The target is an Mce family protein from Mycobacteriales, possibly a single domain of it.

Target sequence: MTRTRLATALAALGAVAAIAFGGYQLWQSHRLDERDDLRAAYIDTAKDGILRLTTVRSSSADADVKRLLAITSGDFRTQFASRTESYSKVVKDAAVTSKGTIISVGVERFDDDTATLLVAAHSEITNKGTTAPETRDYRFRVVVTNGDPQTISKVDFVL

Starting minibinder: QLSPKFYVAAVNAFFIVLIFLANYNDDDDDDDDDEFKEYLAEELEEISDFSDDGEVSELADALLEAVKDGDVDKGIEIFQKMIKL

This is the structural model for those sequences.
């Protein structure tokens, strides 16, 4: 009986240790997954915002600018919103259409509250008389503010 | 009548100015101002190259001066005049 109680106690202790070790490994894996998900969400928001920023059509300029504003926040949104009517009018009067594509995205830094990303974008721009589009390459530094939804709170040019 | 390249450069110049305005916070020593000026200068050069109208060239020069002076609202007004010529 004493040997059996000792063997049972050792087996129980071994089982508890295995459960505790497995639980720790699952918790650690979950934490890493959450951070990877957050990073991916910041990247997606920056890409979507720069696509909206670089894509505007003369035929839908008012709607295109509203789509851009919808993903923005802070002083960036306030300053841009005050001039959206002028931008839309210029796009329409010049009969210009721009189509953006993302070349690359890199994360400079991120935490639970914000991220800073570097985004390279390519724009193909036409006027109604264009037979071959003009091209421009831009590099941006983008700040994304976390939230539900995530928003773009700053956009800067980089060389 | 102006070329398609002129209209593209004009809209792109306006776009670059809007990005600068969205970031402006009275921080004069920011290196980002140099990047903005580089992008803008390339578009203003295109505007000059694809216009043979003396009035357009004068407005492009005035726009550059307004941007250098930090008078962005005047710059937007000048730009709108250029588009309508």
């Amino acid at each position: 009986m004493t040997r059996t109680r000792l063997a049972t106690a050792l087996a129980a202790l071994g089982a508890v240790a295995a459960i505790a070790f497995g639980g720790y490994q699952l918790w650690q894996s979950h934490r890493l997954d959450e951070r990877d998900d957050l990073r991916a969400a910041y990247i997606d928001t920056a890409k979507d915002g720069i696509l909206r920023l670089t894509t505007v059509r003369s035929s839908s300029a008012d709607a295109d600018v509203k789509r851009l504003l919808a993903i923005t926040s802070g002083d960036f949104r306030t300053q841009f919103a005050s001039r959206t009517e002028s931008y839309s009018k210029v796009v329409k009067d010049a009969a210009v259409t721009s189509k953006g594509t993302i070349i690359s995205v890199g994360v400079e830094r991120f935490d639970d509250d914000t991220a800073t990303l570097l985004v390279a974008a390519h724009s193909e721009i036409t006027n109604k008389g264009t037979t071959a589009p003009e091209t421009r390459d831009y590099r941006f530094r983008v700040v994304v503010t976390n939230g539900d939804p995530q928003t773009i709170s700053k956009v800067d040019f980089v060389l | 009548q102006l070329s398609p390249k002129f209209y593209v450069a004009a809209v792109n110049a306006f776009f670059i100015v809007l990005i600068f305005l969205a970031n402006y916070n009275d921080d004069d020593d920011d290196d980002d101002d140099d990047e903005f000026k580089e992008y803008l200068a390339e578009e203003l050069e295109e505007i000059s190259d694809f216009s043979d109208d003396g009035e357009v060239s004068e407005l492009a020069d005035a726009l550059l001066e307004a941007v250098k002076d930090g008078d962005v609202d005047k710059g937007i007004e000048i730009f709108q005049k250029m588009i309508k010529l």

Every structure here is a computer model, and every gain, loss or tie in binding is computed rather than measured.

## Variant 1: Y39W/E43I

Problem: On the binder's second helix, Tyr39 lies against target Tyr138, Phe157 and Leu159 and hydrogen-bonds to the backbone of Arg139 and Val158. Binder Glu43 forms a salt bridge with target Arg136. What does Y39W/E43I do?

Solution: It scores far below the parent sequence, here the starting design, and yields no reliable binding geometry. Tryptophan lacks the hydroxyl and isoleucine the charge, so either loss may matter.

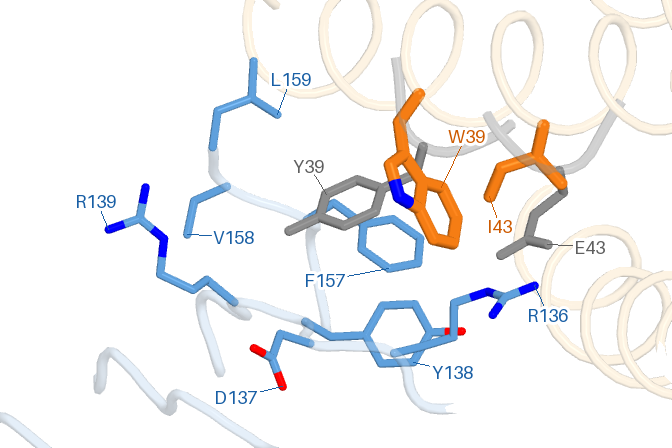
Y39W/E43I is overlaid on the parent's pose near target Arg136, Tyr138 and Phe157, with old side chains gray, new ones orange and target residues blue. Throughout, dashed lines are the polar contacts of just the one model drawn; the text follows the consensus of the predictions, so the two can differ.

## Variant 2: P4L/K5S

Problem: Early in the binder's first helix, Pro4 meets target Asn127, Gly129 and Thr130, and Lys5 meets target Glu134. How does P4L/K5S fare?

Solution: Predicted binding is far weaker, and the model cannot place the binder with confidence. Proline's compact ring may suit the target loop, or lysine's charge the nearby glutamate.

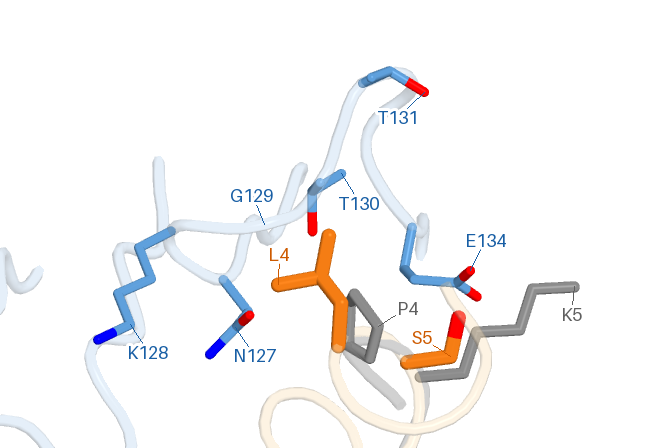
P4L/K5S is overlaid on the parent's pose beside target Asn127, Thr130 and Glu134.

## Variant 3: V8M/F14W/E35V

Problem: Binder Val8 touches target Ile125 and Glu134, Phe14 rests on target Ser86, Tyr87 and Val90, and Glu35 lines target residues 157–159. What follows from V8M/F14W/E35V?

Solution: The variant underperforms badly in silico. Val35 keeps the same partners and Met8 adds target Thr130, but Trp14 loses Ser86, and binder Pro4 and Tyr7 leave target Asn127. The larger side chains may displace the first helix.

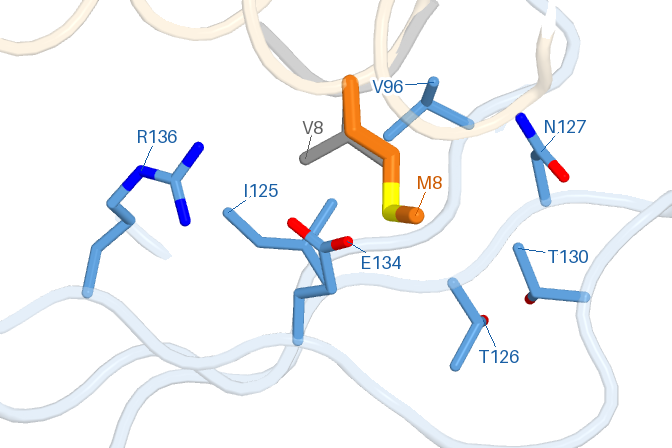
V8M is shown among target Ile125, Thr130 and Glu134.

## Variant 4: F6V/N12T/N23S

Problem: In the first helix, Phe6 has no stable partner, Asn12 grazes target Ile125, Arg136 and Tyr138, and Asn23 hydrogen-bonds to target Asp156 and the Val155 backbone. Where does F6V/N12T/N23S land?

Solution: It scores above the parent sequence and replaces it. Val6 remains free, and Thr12 settles against Arg136. Ser23 gives up Asp156 but keeps the backbone bond and meets target Lys154, while binder Ala22 gains target Phe80. Smaller residues may seat the helix better, though no swap can be credited alone.

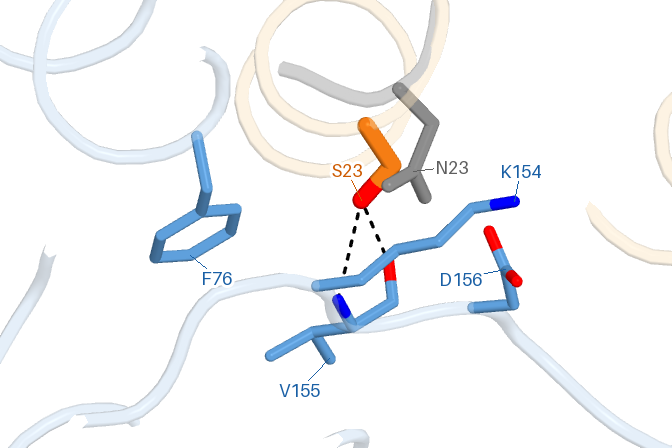
N23S is shown beside target Lys154, Val155 and Asp156.

## Variant 5: V8Y/F14L/Y39D

Problem: Binder Val8 contacts target Ile125 and Glu134, Phe14 covers target Tyr87 and Val90, and Tyr39 binds the target backbone near Phe157. What happens with V8Y/F14L/Y39D?

Solution: The swaps are predicted to weaken binding greatly, leaving no dependable pose. Tyrosine may crowd position 8, while aspartate at 39 probably cannot replace a ring or reach as far as its hydroxyl.

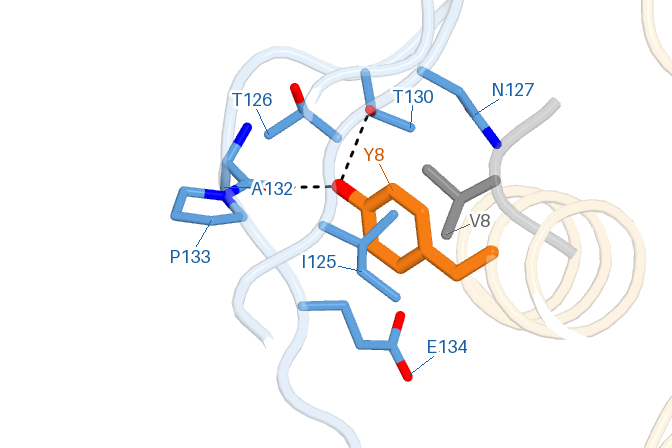
V8Y is shown near target Ile125, Asn127 and Glu134.

## Variant 6: F15Y/L18E/E38F

Problem: Binder Phe15 sits among target Leu53, Tyr87 and Tyr138, Leu18 against target Phe80, Arg83 and Tyr87, and Glu38 against target Leu159. How does F15Y/L18E/E38F compare?

Solution: It scores far below the parent sequence, with no trustworthy complex. Although glutamate could pair with Arg83, burying a charge or a hydroxyl among these hydrophobic side chains is probably costly.

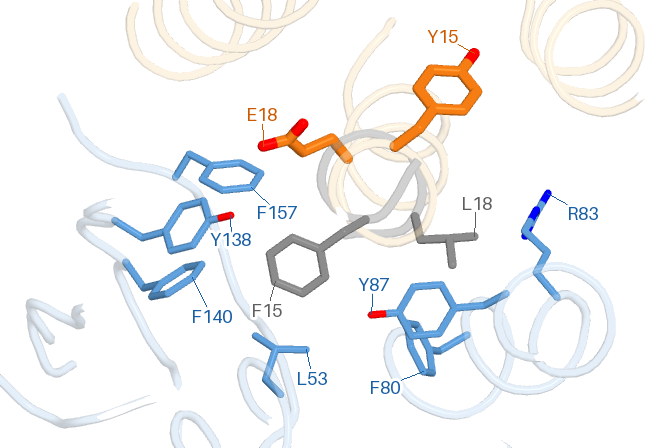
F15Y and L18E are overlaid on the parent's pose near target Leu53, Phe80 and Tyr87.

## Variant 7: V11T/F14A/I83L

Problem: Target Val90 is touched by binder Val11, Phe14 and, from the fourth helix, Ile83. Val11 also reaches target Val96. What comes of V11T/F14A/I83L?

Solution: This variant is predicted to bind much more weakly, and its placement is uncertain. Alanine removes a large nonpolar surface and threonine adds polarity, which together may loosen the packing around Val90.

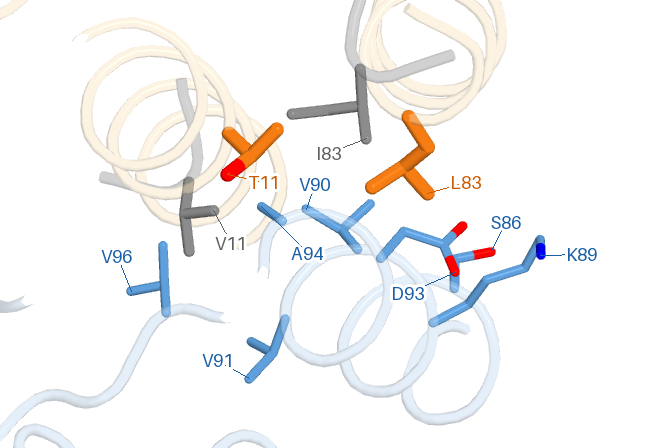
V11T and I83L are overlaid on the parent's pose near target Val90 and Val96.

## Variant 8: I16L/L21F

Problem: Along the first helix, Ile16 contacts target Phe157 and Leu21 contacts target Arg83. What is the effect of I16L/L21F?

Solution: The pair is predicted to strengthen binding and joins the parent sequence. Leu16 spans target Tyr138 and Phe157, and binder Phe36 also gains Phe157. Phe21 only brushes target Gln79, and binder Glu46 loses a salt bridge to target Arg136. Leucine's fit against the aromatic rings is a plausible cause, though it is not tested alone.

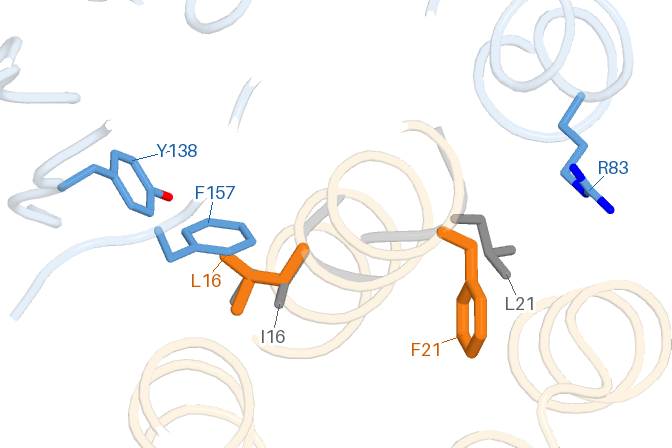
I16L/L21F is shown with target Arg83, Tyr138 and Phe157.

## Variant 9: F14M/F15M/Y24N

Problem: Binder Phe14 and Phe15 both touch target Tyr87, with Phe15 extending to target Leu53 and Tyr138. Tyr24, in a binder loop, has no lasting contact. How does F14M/F15M/Y24N do?

Solution: It outperforms the parent sequence in silico and takes its place. Met14 holds target Ser86, Tyr87 and Val90, Met15 keeps both tyrosines but not Leu53, and Asn24 skims target Asp156. Long, flexible, nonpolar chains may adapt better than rigid rings here, although the contacts show no clear cause.

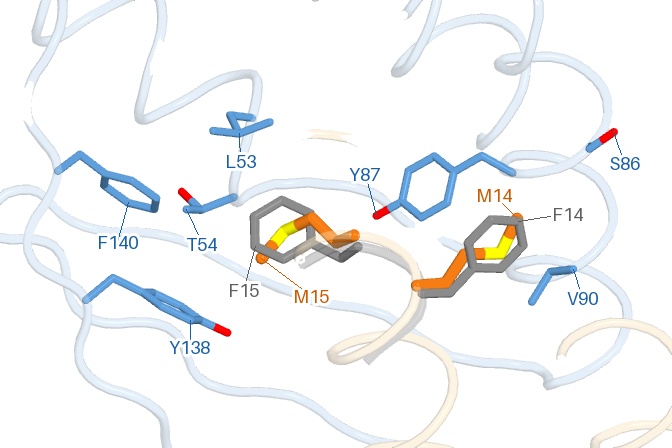
F14M and F15M are shown near target Tyr87, Val90 and Tyr138.

## Variant 10: V8I/E35N/Q80E

Problem: Binder Val8 now touches target Ile125, Thr126 and Glu134, Glu35 runs along target residues 157–159, and Gln80 grazes target Ser86 and Val90. What about V8I/E35N/Q80E?

Solution: It scores level with the parent sequence, which stays. Ile8 adds target Asn127, Asn35 hydrogen-bonds to the Phe157 backbone, and Glu80 remains marginal. Extra contacts evidently need not improve the prediction.

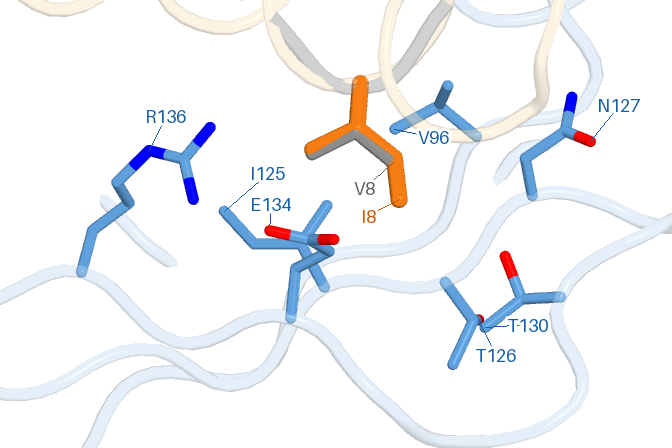
V8I is shown among target Ile125, Thr126, Asn127 and Glu134.

## Variant 11: Y7M/M15V/Y39D

Problem: Binder Tyr7 leans on target Ala94 and Asn127, while Met15 and Tyr39 share target Tyr138. How does Y7M/M15V/Y39D turn out?

Solution: It falls far below the parent sequence in silico, without a convincing pose. Every replacement of Tyr39 has accompanied such a result, which casts suspicion on that swap, though valine may also be too short at 15.

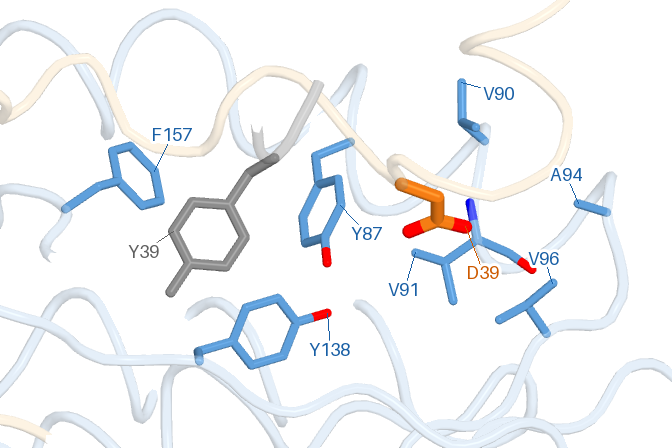
Y39D is overlaid on the parent's pose, with target Tyr138 and Phe157 drawn.

## Variant 12: E46I/V72G

Problem: Binder Glu46 sits near the like charge of target Glu134, and Val72, in the fourth helix, rests on target Arg83. What does E46I/V72G change?

Solution: It is predicted to bind more weakly. Ile46 only skims target Arg136, Gly72 hardly reaches Arg83, and binder Pro4 loses target Thr130. Glycine removes packing and tends to destabilize helices, which may outweigh any relief of repulsion.

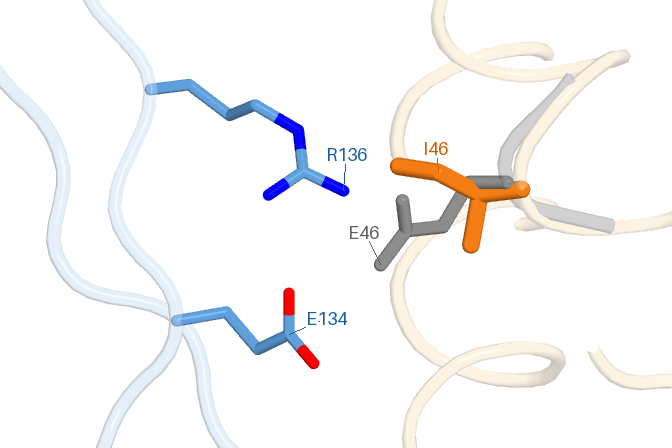
E46I is shown near target Glu134 and Arg136.

## Variant 13: Y7K/I19V/E38V

Problem: Binder Tyr7 meets target Ala94 and Asn127, Ile19 nestles among target Leu53, Val155 and Phe157, and Glu38 touches target Leu159. Where does Y7K/I19V/E38V stand?

Solution: Predicted binding is about unchanged, and the parent sequence is kept. Each new residue retains the old partners, and binder Met15 gains Leu53. Valine apparently preserves enough nonpolar surface at 19, and lysine's long stem may substitute for the ring at 7.

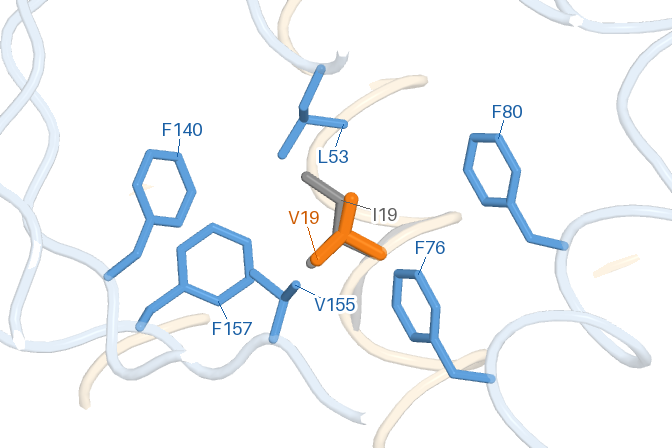
I19V is shown among target Leu53, Val155 and Phe157.

## Variant 14: E35N/E46I

Problem: On the second helix, Glu35 borders target residues 157–159 and Glu46 lies near target Glu134. What results from E35N/E46I?

Solution: The variant ties with the parent sequence in silico and is set aside. Asn35 bonds to the Phe157 backbone, and Ile46 grazes target Arg136. With E46I tolerated here, V72G becomes the likelier cause of the drop in variant 12.

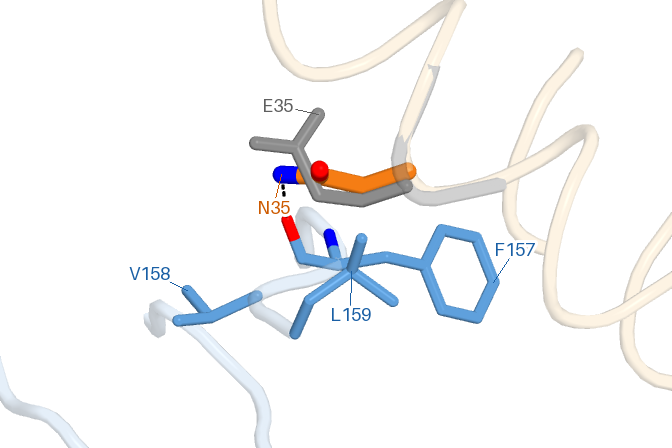
E35N is shown beside target Phe157, Val158 and Leu159.

## Variant 15: E35N/F50N

Problem: Binder Glu35 contacts target Phe157, Val158 and Leu159, whereas Phe50, further along the same helix, has no regular partner. How does E35N/F50N perform?

Solution: It scores about the same, so neither swap is kept. Asn35 again makes its backbone bond, and Asn50 stays off the target. That bond may merely repay the cost of taking both groups out of water.

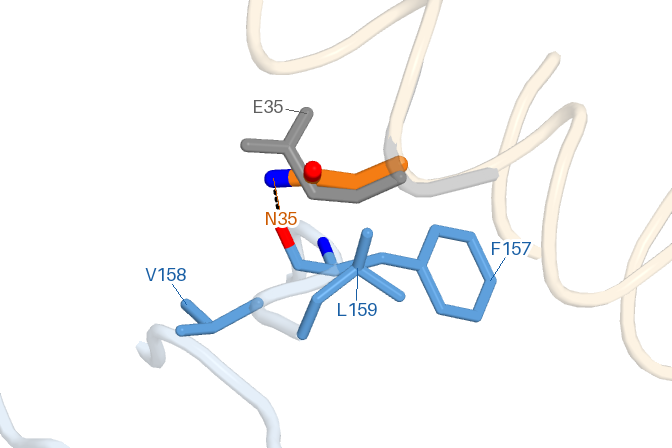
E35N is shown against target residues Phe157 through Leu159.

## Variant 16: Y7K/V8I/N25P

Problem: Binder Tyr7 touches target Ala94 and Asn127, Val8 lies on the strand at target Ile125, and loop residue Asn25 brushes target Asp75. What does Y7K/V8I/N25P bring?

Solution: Predicted binding holds steady, as does the parent sequence. Lys7 keeps its partners, Ile8 adds Asn127, Pro25 meets target Gln79, and binder Asn24 bonds to target Asp156. Position 8 seems to accept a slightly larger branched residue.

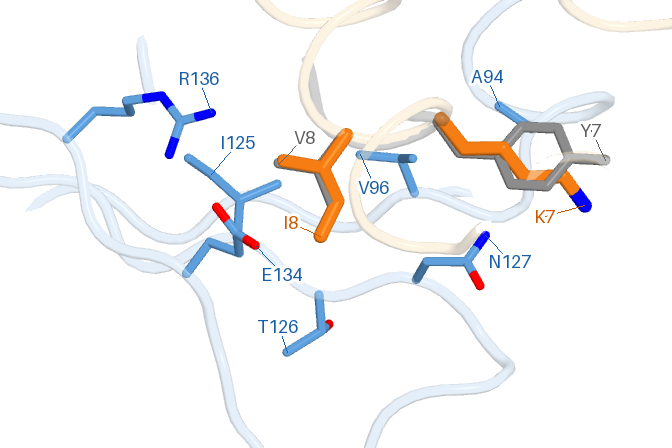
Y7K and V8I are shown near target Ala94, Ile125 and Asn127.

## Variant 17: T12N/S23N/E35D

Problem: Binder Thr12 now only grazes target Ile125, Arg136 and Tyr138, Ser23 touches target Lys154 and bonds to the Val155 backbone, and Glu35 flanks target residues 157–159. What follows from T12N/S23N/E35D?

Solution: It performs comparably in silico and is not adopted. Asn23 recovers the bond to target Asp156 and adds target Phe76, while Asn12 and Asp35 keep the same neighbors. Two swaps from variant 4 are undone without evident cost, leaving that earlier gain unexplained.

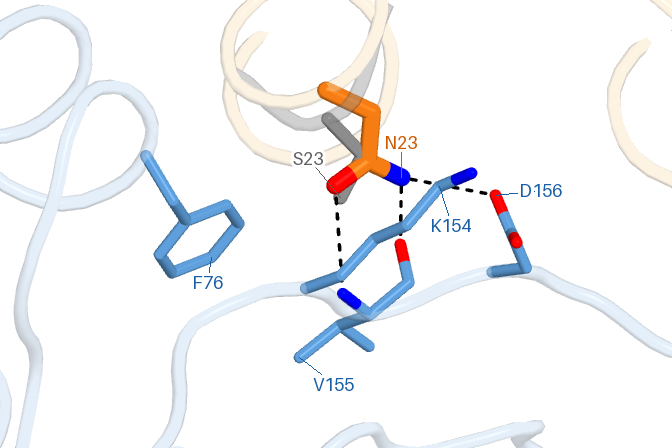
S23N is shown with target Phe76, Lys154, Val155 and Asp156.

## Variant 18: T12N/E35M/D73E

Problem: Binder Thr12 skims target Arg136, Glu35 lies along target residues 157–159, and Asp73 forms a salt bridge with target Arg83. How does T12N/E35M/D73E fare?

Solution: It scores on a par with the parent sequence, which stands. Glu73 preserves the bridge, presumably because the charge is retained, and Asn12 and Met35 keep their neighbors. Binder Tyr39 loses target Leu159 and its bond to Val158 but still bonds to the Arg139 backbone.

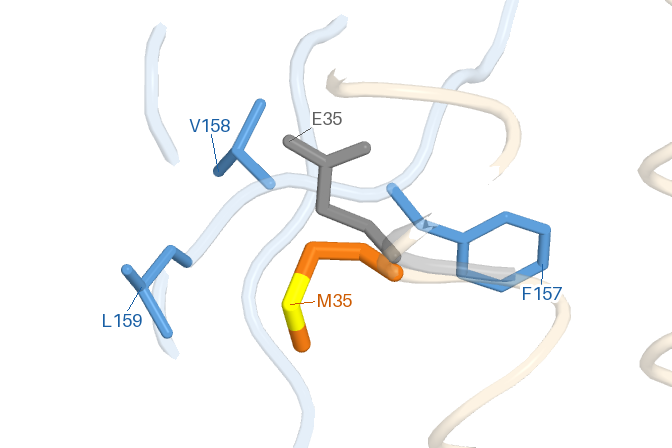
E35M is shown beside target Phe157, Val158 and Leu159.

## What the target wants

The best design is variant 9, which carries F6V/N12T/F14M/F15M/I16L/L21F/N23S/Y24N. It is predicted to bind far more tightly than the start, with a confidently modelled interface.

Final sequence: QLSPKVYVAAVTAMMLVLIFFASNNDDDDDDDDDEFKEYLAEELEEISDFSDDGEVSELADALLEAVKDGDVDKGIEIFQKMIKL

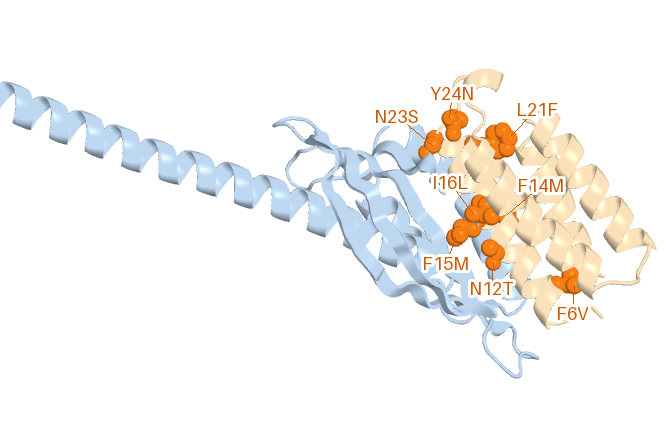
The final complex has the target in pale blue, the binder in pale orange and the side chains changed from the start as orange spheres.

The predictions favor a nonpolar face on the binder's first helix, laid against target Leu53, Phe80, Tyr87, Val90, Tyr138 and Phe157. That means valine at binder position 11, methionine at 14 and 15, leucine at 16 and 18, and isoleucine or valine at 8 and 19. At the helix ends, they favor keeping Pro4 and Lys5, and serine or asparagine at 23 to bond with the target backbone.

Elsewhere on the binder, they favor Tyr39 for its ring and backbone hydrogen bonds, Glu43 opposite target Arg136, and Val72 with an acidic residue at 73 against target Arg83. Position 35 tolerates varied side chains.

They disfavor replacing Tyr39, bulky residues at 8, polar groups at 11, 15 or 18, tryptophan or alanine at 14, and glycine at 72. These cautions are inferences, since each swap is tested alongside others.